# An antibody Fv against a RelE/StbE family toxin

The starting design was an antibody Fv seated on a largely helical face of a type II toxin-antitoxin mRNA interferase toxin, of the RelE/StbE family, from Nitrososphaerota.

Target sequence: MEKYRIQVARRFEKDFRTLDWEMKRRADSIIRRLEAEPFIGKPLRGELKGKRSLRIGNYRIIYVIDEKNRIITLLTIRPRRTAYR

Starting design: VH: QVQLVQSGAEVKKPGSSVKVSCKASGGSNKHAEYGWVRQAPGQGLEWVGSVFPLYNAANYARKFQGRVTITADKSSNIAYMELTSLRFEDTAVYYCARDQPLLSNNKEPSVTFAFAVWGQGTTVTVSS VL: QSALTQPPSASGSPGQSVTISCTGTYNDVGDFTRISWYQQHAGKVPKLMIFEVSKRPSGVPDRFSGSKSGNTASLTVSGLQAEDEADYYCSSFDAALGEDVFGGGTKLTVL

This is the structural model for those sequences.
Amino acid sequence: MEKYRIQVARRFEKDFRTLDWEMKRRADSIIRRLEAEPFIGKPLRGELKGKRSLRIGNYRIIYVIDEKNRIITLLTIRPRRTAYR
Amino acid sequence: QVQLVQSGAEVKKPGSSVKVSCKASGGSNKHAEYGWVRQAPGQGLEWVGSVFPLYNAANYARKFQGRVTITADKSSNIAYMELTSLRFEDTAVYYCARDQPLLSNNKEPSVTFAFAVWGQGTTVTVSS
Amino acid sequence: QSALTQPPSASGSPGQSVTISCTGTYNDVGDFTRISWYQQHAGKVPKLMIFEVSKRPSGVPDRFSGSKSGNTASLTVSGLQAEDEADYYCSSFDAALGEDVFGGGTKLTVL
Repeated sequence: MEKYRIQVARRFEKDFRTLDWEMKRRADSIIRRLEAEPFIGKPLRGELKGKRSLRIGNYRIIYVIDEKNRIITLLTIRPRRTAYR
Repeated sequence: QVQLVQSGAEVKKPGSSVKVSCKASGGSNKHAEYGWVRQAPGQGLEWVGSVFPLYNAANYARKFQGRVTITADKSSNIAYMELTSLRFEDTAVYYCARDQPLLSNNKEPSVTFAFAVWGQGTTVTVSS
Repeated sequence: QSALTQPPSASGSPGQSVTISCTGTYNDVGDFTRISWYQQHAGKVPKLMIFEVSKRPSGVPDRFSGSKSGNTASLTVSGLQAEDEADYYCSSFDAALGEDVFGGGTKLTVL
């Protein structure tokens, strides 16, 4: 089965650069899994409906899947928070 | 199989700059981390820094912070290391190196901080 | 201290086993599963021999093995052969510095 392709939004690039280097490597490792297993992230609801969340330690990656074109777009990586914003 | 080919040898004066290129060919994984490792004559290996081209994100050894910039061109599969304010002590062979994720069917590779593929090296000589 | 410490030299006779140590300091191996070993013959580029403590890349003979205990990783070369004469470097991520580090290297001599 062919893998999905990864696209990276500008916001994701900015967020990724703020991570320490170990977290960058952990995030990259998990993202490599998405190429083969695009649906392992948790589906989101509400205003984020249609997006998925993938947890990495104290962070989560928000992404979307285009199944027709086999593309994953990484939107943002941000701290997990119990408080809303 | 991924191959890394580096730009040719450089002879530079103190205070100048050098930019070494590393072109990757072959392979199927675009997530690779490219590292730069140098070796002064008769000395050991020393990590200079690394870049994740997909995210345009680099990290540098503290020793080189402020003098090194590591970049990558996602479209051309070329990584670059630029070192400025050159000193005699920067005379070394500069290697680019790349991880190679180990993929199994359902078993995902662990994060490896290992450089499986090495370029041929670029000799940078700093001489007046 | 963030350095990885290796003995500067090691030696053995053909057919014997030699073990090269790589000892970290506090927080230097934030994840000790990321230890790797490189072989470098004189005038050649480094070659990855062991990654993730004990895994061998394709093409590396099984007489090269890796292990760890506490803050010390070990590379063991069994059935020592003349071509094993080389410099050996361990490497890991140093969490305190946020950097990759190499050990100082061990020159292995086959007697």

HC and LC mark the binder's heavy and light chains, each numbered sequentially. All structures were predicted, and every verdict on binding came from scoring their interfaces, not from measurement.

In CDR-H2, HC F52, L54 and Y55 covered a mostly hydrophobic patch running from target I6 and V8 to F16 and W21. Salt bridges joined HC E33 and LC D100 to target R25, HC D99 to target R32, and LC R34 to target E22.

## CDR-H2 and the surrounding loops

The first design combined HC N29->F, HC Y55->V and LC R34->H. HC N29 had grazed target R32, and LC R34 had paired with target E22. HC Y55 had lain against target V8, F12, F16, D28 and I31, hydrogen bonding to D28. Predicted binding was greatly reduced. The Fv adopted another pose, with HC V55 brushing target L48, I62 and R78, LC H34 hydrogen bonding to target E13, and HC F29 making no stable contact. Losing the tyrosine plausibly contributed, though it was not changed alone.

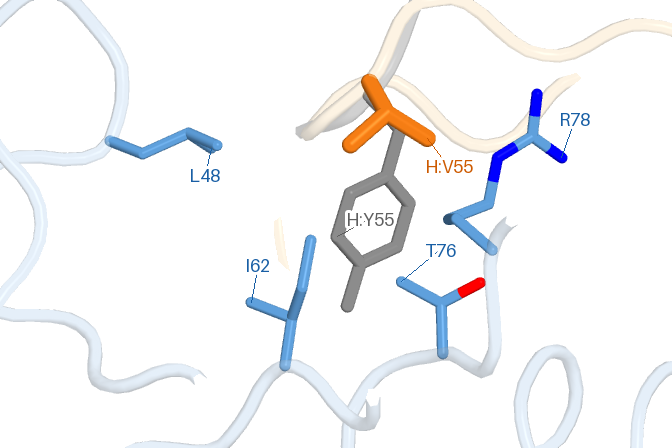
HC Y55->V near target L48, I62 and R78, with the old binder overlaid on the new pose (old side chain gray, new orange, target residues blue). Here and below, any dashes link polar atoms that lie close in one sampled model; a bond that most other predictions lack is treated as absent in the text.

HC Y55->F removed only the hydroxyl that had bonded to target D28. This design scored far below the start and could not be placed reliably. The ring alone seemed insufficient, probably because the hydroxyl satisfied a carboxylate at the edge of a greasy pocket.

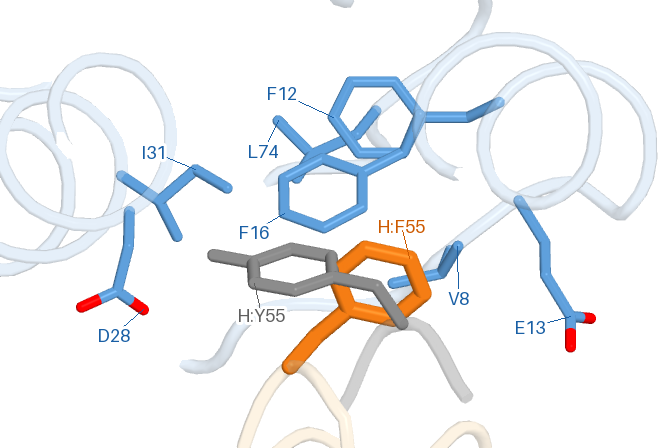
HC Y55->F among target V8, F12, F16, D28 and I31.

Next came HC L54->V, HC F113->V and LC R34->Y, replacing residues that had met target I6 and V8, R25, and E22, respectively. The modelled interface deteriorated sharply, leaving no dependable pose. Two shortened side chains and a lost charge could each have mattered.

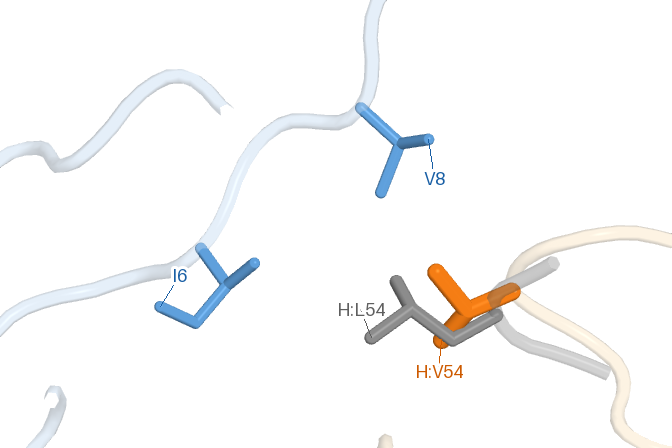
HC L54->V beside target I6 and V8, overlaid on the earlier pose.

HC H31->T was paired with HC F52->Y. The histidine had touched target I6, R32 and E35, hydrogen bonding to E35, while the phenylalanine had contacted target F16, W21, K24, R25 and D28. The pair was expected to reduce affinity substantially. HC Y52 kept the same neighbours, HC T31 only skimmed target R32 and E35, and LC D31 came close to the like-charged target E22. A poorly accommodated hydroxyl was one possible cause.

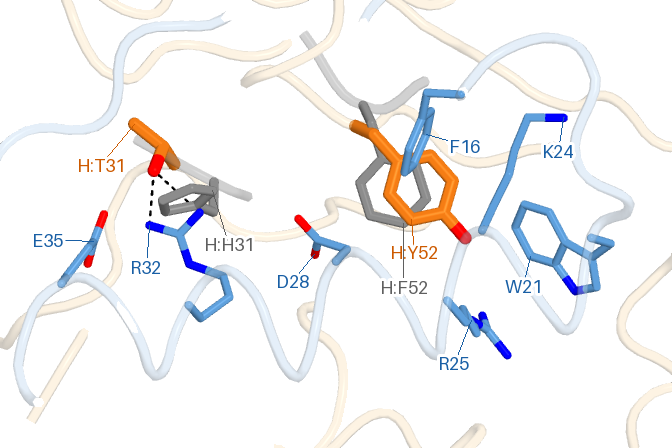
HC F52->Y and HC H31->T with target F16, W21, D28, R32 and E35.

HC L54->D put a carboxylate where leucine had rested on target I6 and V8. It was predicted to be very harmful, and no convincing complex emerged. Burying a charge against aliphatic side chains, near the acidic target D28, was probably costly.

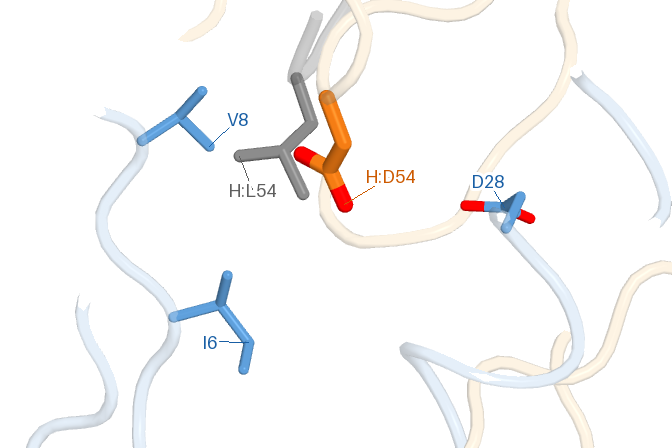
HC L54->D near target I6, V8 and D28, overlaid on the earlier pose.

## CDR-H3 and its neighbours

Another design carried HC V51->Y, HC F113->N and LC F93->L. The valine had scarcely reached target W21, whereas HC F113 had leaned on target R25 and LC F93 on target W21 and E22. It scored far below the start, still the current lead, and its placement was uncertain. Removing two interface rings was a likely cost, although the added bulk at HC 51 may also have interfered.

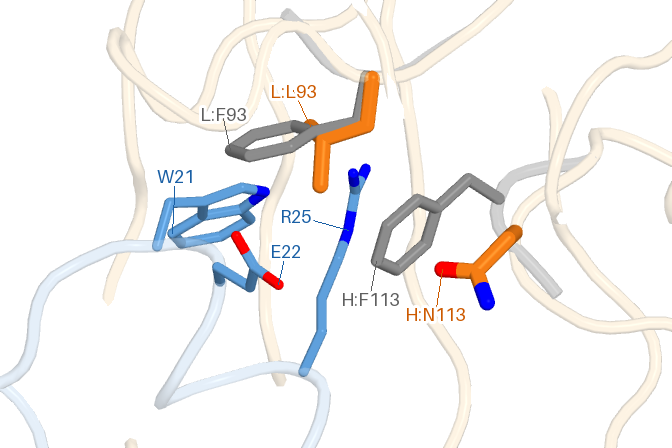
LC F93->L and HC F113->N around target W21, E22 and R25, overlaid on the earlier pose.

HC V111->P altered a residue that sat against target S29. Predicted binding was improved, and this became the current lead. Proline kept the same contact, so the gain may have come from stiffening the long CDR-H3 in a suitable shape.

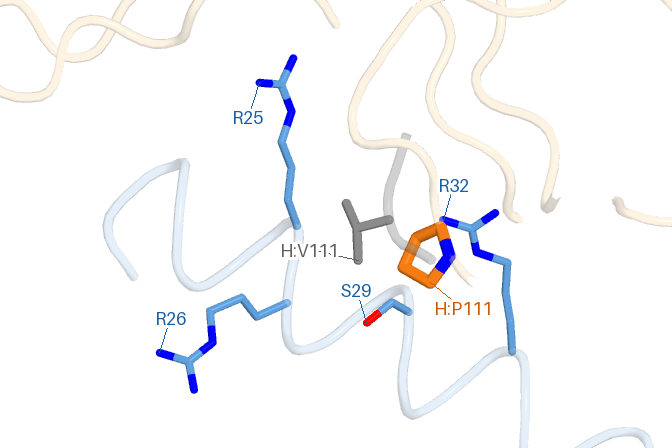
HC V111->P near target R25, R26, S29 and R32.

## The hydrophobic patch and its charged border

On that background, HC L54->Y and HC D99->Q replaced the leucine on target I6 and V8 and the salt bridge to target R32. The modelled interface deteriorated. HC Y54 hydrogen bonded to the backbone of target I6, HC Q99 to target R25, and HC E33 to target W21, while HC H31 reached target D28. These contacts apparently did not repay the lost packing and ion pair.

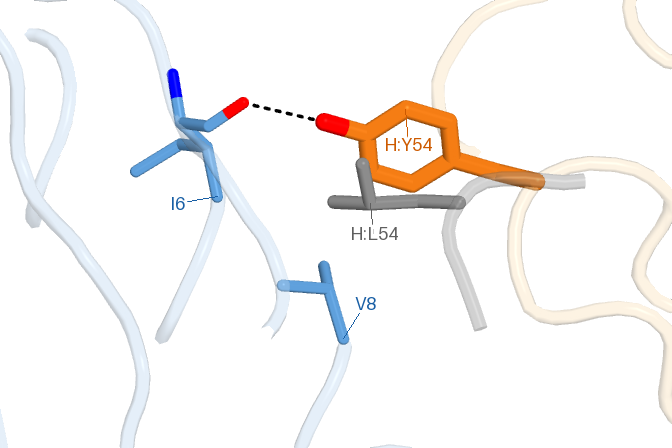
HC L54->Y beside target I6 and V8.

HC S50->H and HC P101->I enlarged a residue touching target W21 and one just reaching target R32. Together they were predicted to be harmful. Both kept their partners, so the contacts did not explain the decline.

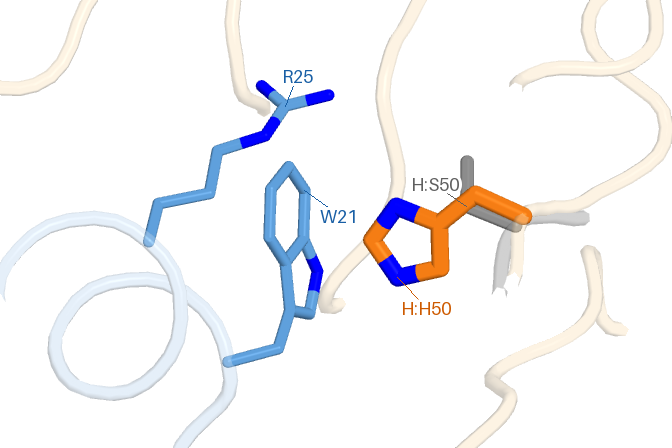
HC S50->H next to target W21 and R25.

HC N29->Q, at the fringe near target R32, was combined with HC L54->D, over target I6 and V8. Predicted binding was drastically reduced, with no trustworthy pose. The aspartate had done the same alone, making it the likely cause.

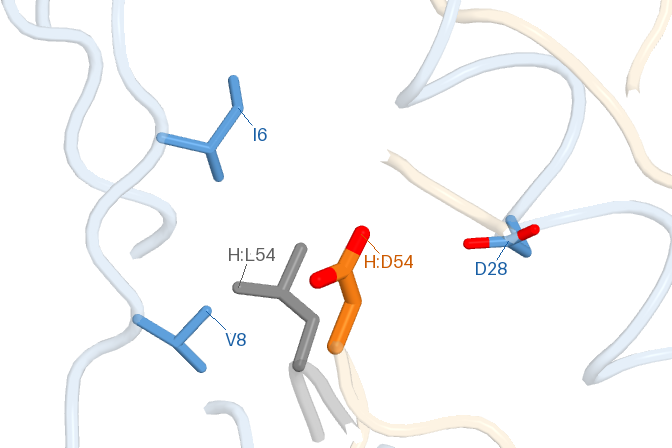
HC L54->D with target I6, V8 and D28, overlaid on the earlier pose.

HC Y55->L placed an aliphatic side chain where tyrosine had touched target F12, F16 and I31 and bonded to D28. It scored far below the current lead, and the docking became uncertain. Like valine and phenylalanine, leucine offered target D28 no side-chain donor, suggesting that hydrophobicity was not enough here.

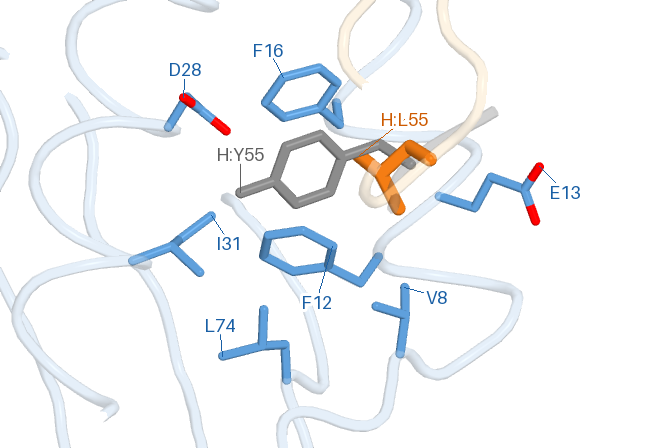
HC Y55->L among target F12, F16, D28 and I31.

HC L54->F and LC D100->F replaced the leucine on target I6 and V8 and one partner of target R25. The design was expected to reduce affinity considerably. HC F54 retained both contacts, but LC F100 lay on target W21, which HC F52 no longer touched. New hydrogen bonds linked HC H31, E33 and N59 to target D28, W21 and K24, respectively. The lost salt bridge and disturbed packing probably outweighed them.

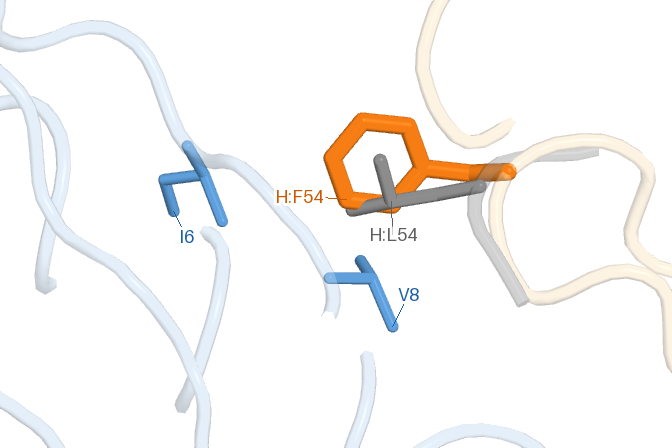
HC L54->F against target I6 and V8.

## CDR-H1 and CDR-L3

HC N29->F was then tested alone, at the position that had grazed target R32. Predicted binding was essentially unchanged, and the current lead was kept. The ring found no lasting partner, and LC D31 approached target E22 without evident penalty. This pointed to the other substitutions as the source of the first design's decline.

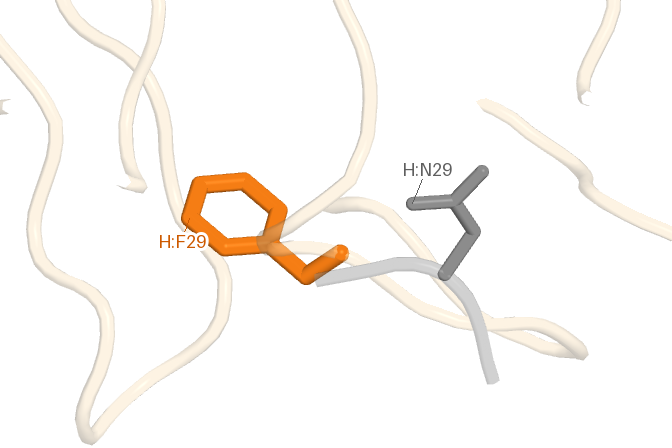
HC N29->F, with the old binder overlaid on the new pose and no target residue close enough to draw.

HC A32->G changed a residue with no persistent contact, and LC F93->Y added a hydroxyl to the ring on target W21 and E22. The modelled interface improved, and both joined HC P111 in the current lead. The HC G32 backbone hydrogen bonded to target D28, LC Y93 preserved the ring's contacts, and HC F113 gained target S29. Glycine may have let the loop approach more closely, but neither substitution was isolated.

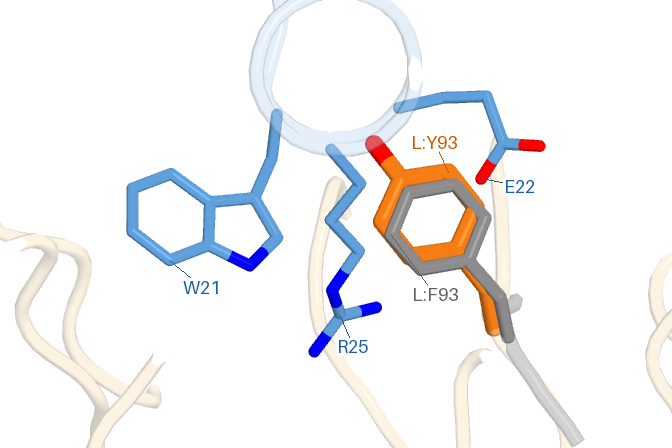
LC F93->Y beside target W21, E22 and R25.

HC N29->V, HC H31->T and LC G98->Q followed. The asparagine now had no regular partner, the histidine touched target I31 and R32 and bonded to E35, and the glycine made glancing contact with target W21. The combination was expected to enhance affinity and was carried forward. LC Q98 lay against target D20 and hydrogen bonded to the target W21 backbone. HC T31 rested on target R32, HC S28 took over the bond to target E35, and HC V29 stayed unengaged. The glutamine's reach may have helped, though the credit could not be divided. Threonine's acceptance here hinted that HC F52->Y had been the earlier liability, albeit on a different background.

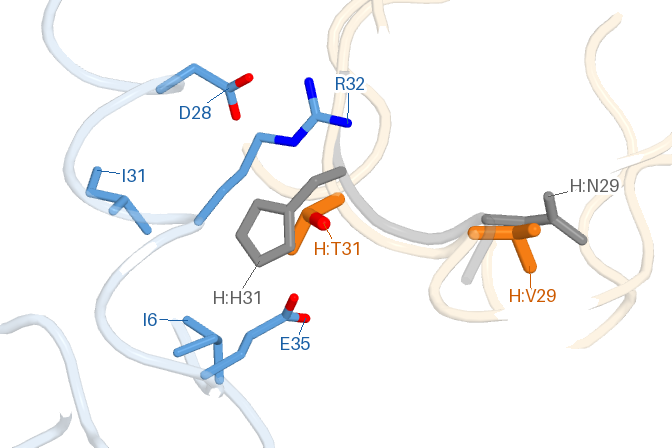
HC H31->T and HC N29->V near target I31, R32 and E35.

## The assembled interface

That design was the best overall, scoring far above the start with a confidently predicted interface. It carried HC N29->V, H31->T, A32->G and V111->P, plus LC F93->Y and G98->Q.

Final design: VH: QVQLVQSGAEVKKPGSSVKVSCKASGGSVKTGEYGWVRQAPGQGLEWVGSVFPLYNAANYARKFQGRVTITADKSSNIAYMELTSLRFEDTAVYYCARDQPLLSNNKEPSPTFAFAVWGQGTTVTVSS VL: QSALTQPPSASGSPGQSVTISCTGTYNDVGDFTRISWYQQHAGKVPKLMIFEVSKRPSGVPDRFSGSKSGNTASLTVSGLQAEDEADYYCSSYDAALQEDVFGGGTKLTVL

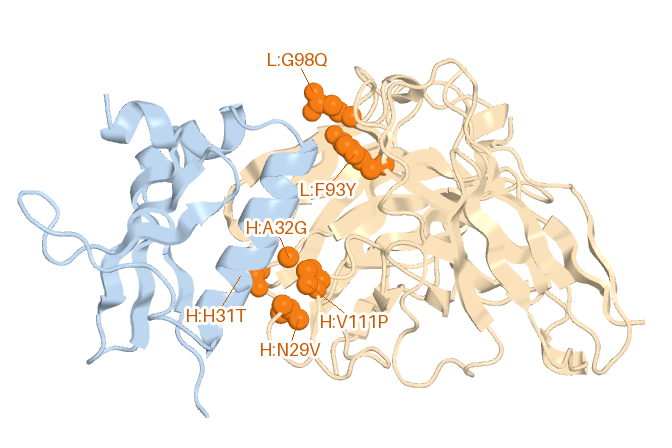
The final complex, with the target pale blue, the binder pale orange and side chains that differ from the start as orange spheres.

The predictions favored a CDR-H2 core with tyrosine at HC 55, both filling the pocket and bonding to target D28, leucine at HC 54 over target I6 and V8, and probably phenylalanine at HC 52. Around it they favored proline at HC 111, aromatic rings at HC 113 and LC 93, acids facing target R25 and R32, and arginine facing target E22. Apart from the proline, those outer preferences rested on combined substitutions or on residues left unchanged. There was room for variation in CDR-H1 and for a polar side chain at LC 98. The models argued against losing the HC 55 hydroxyl, putting an acid at HC 54, or trading salt bridges for neutral contacts.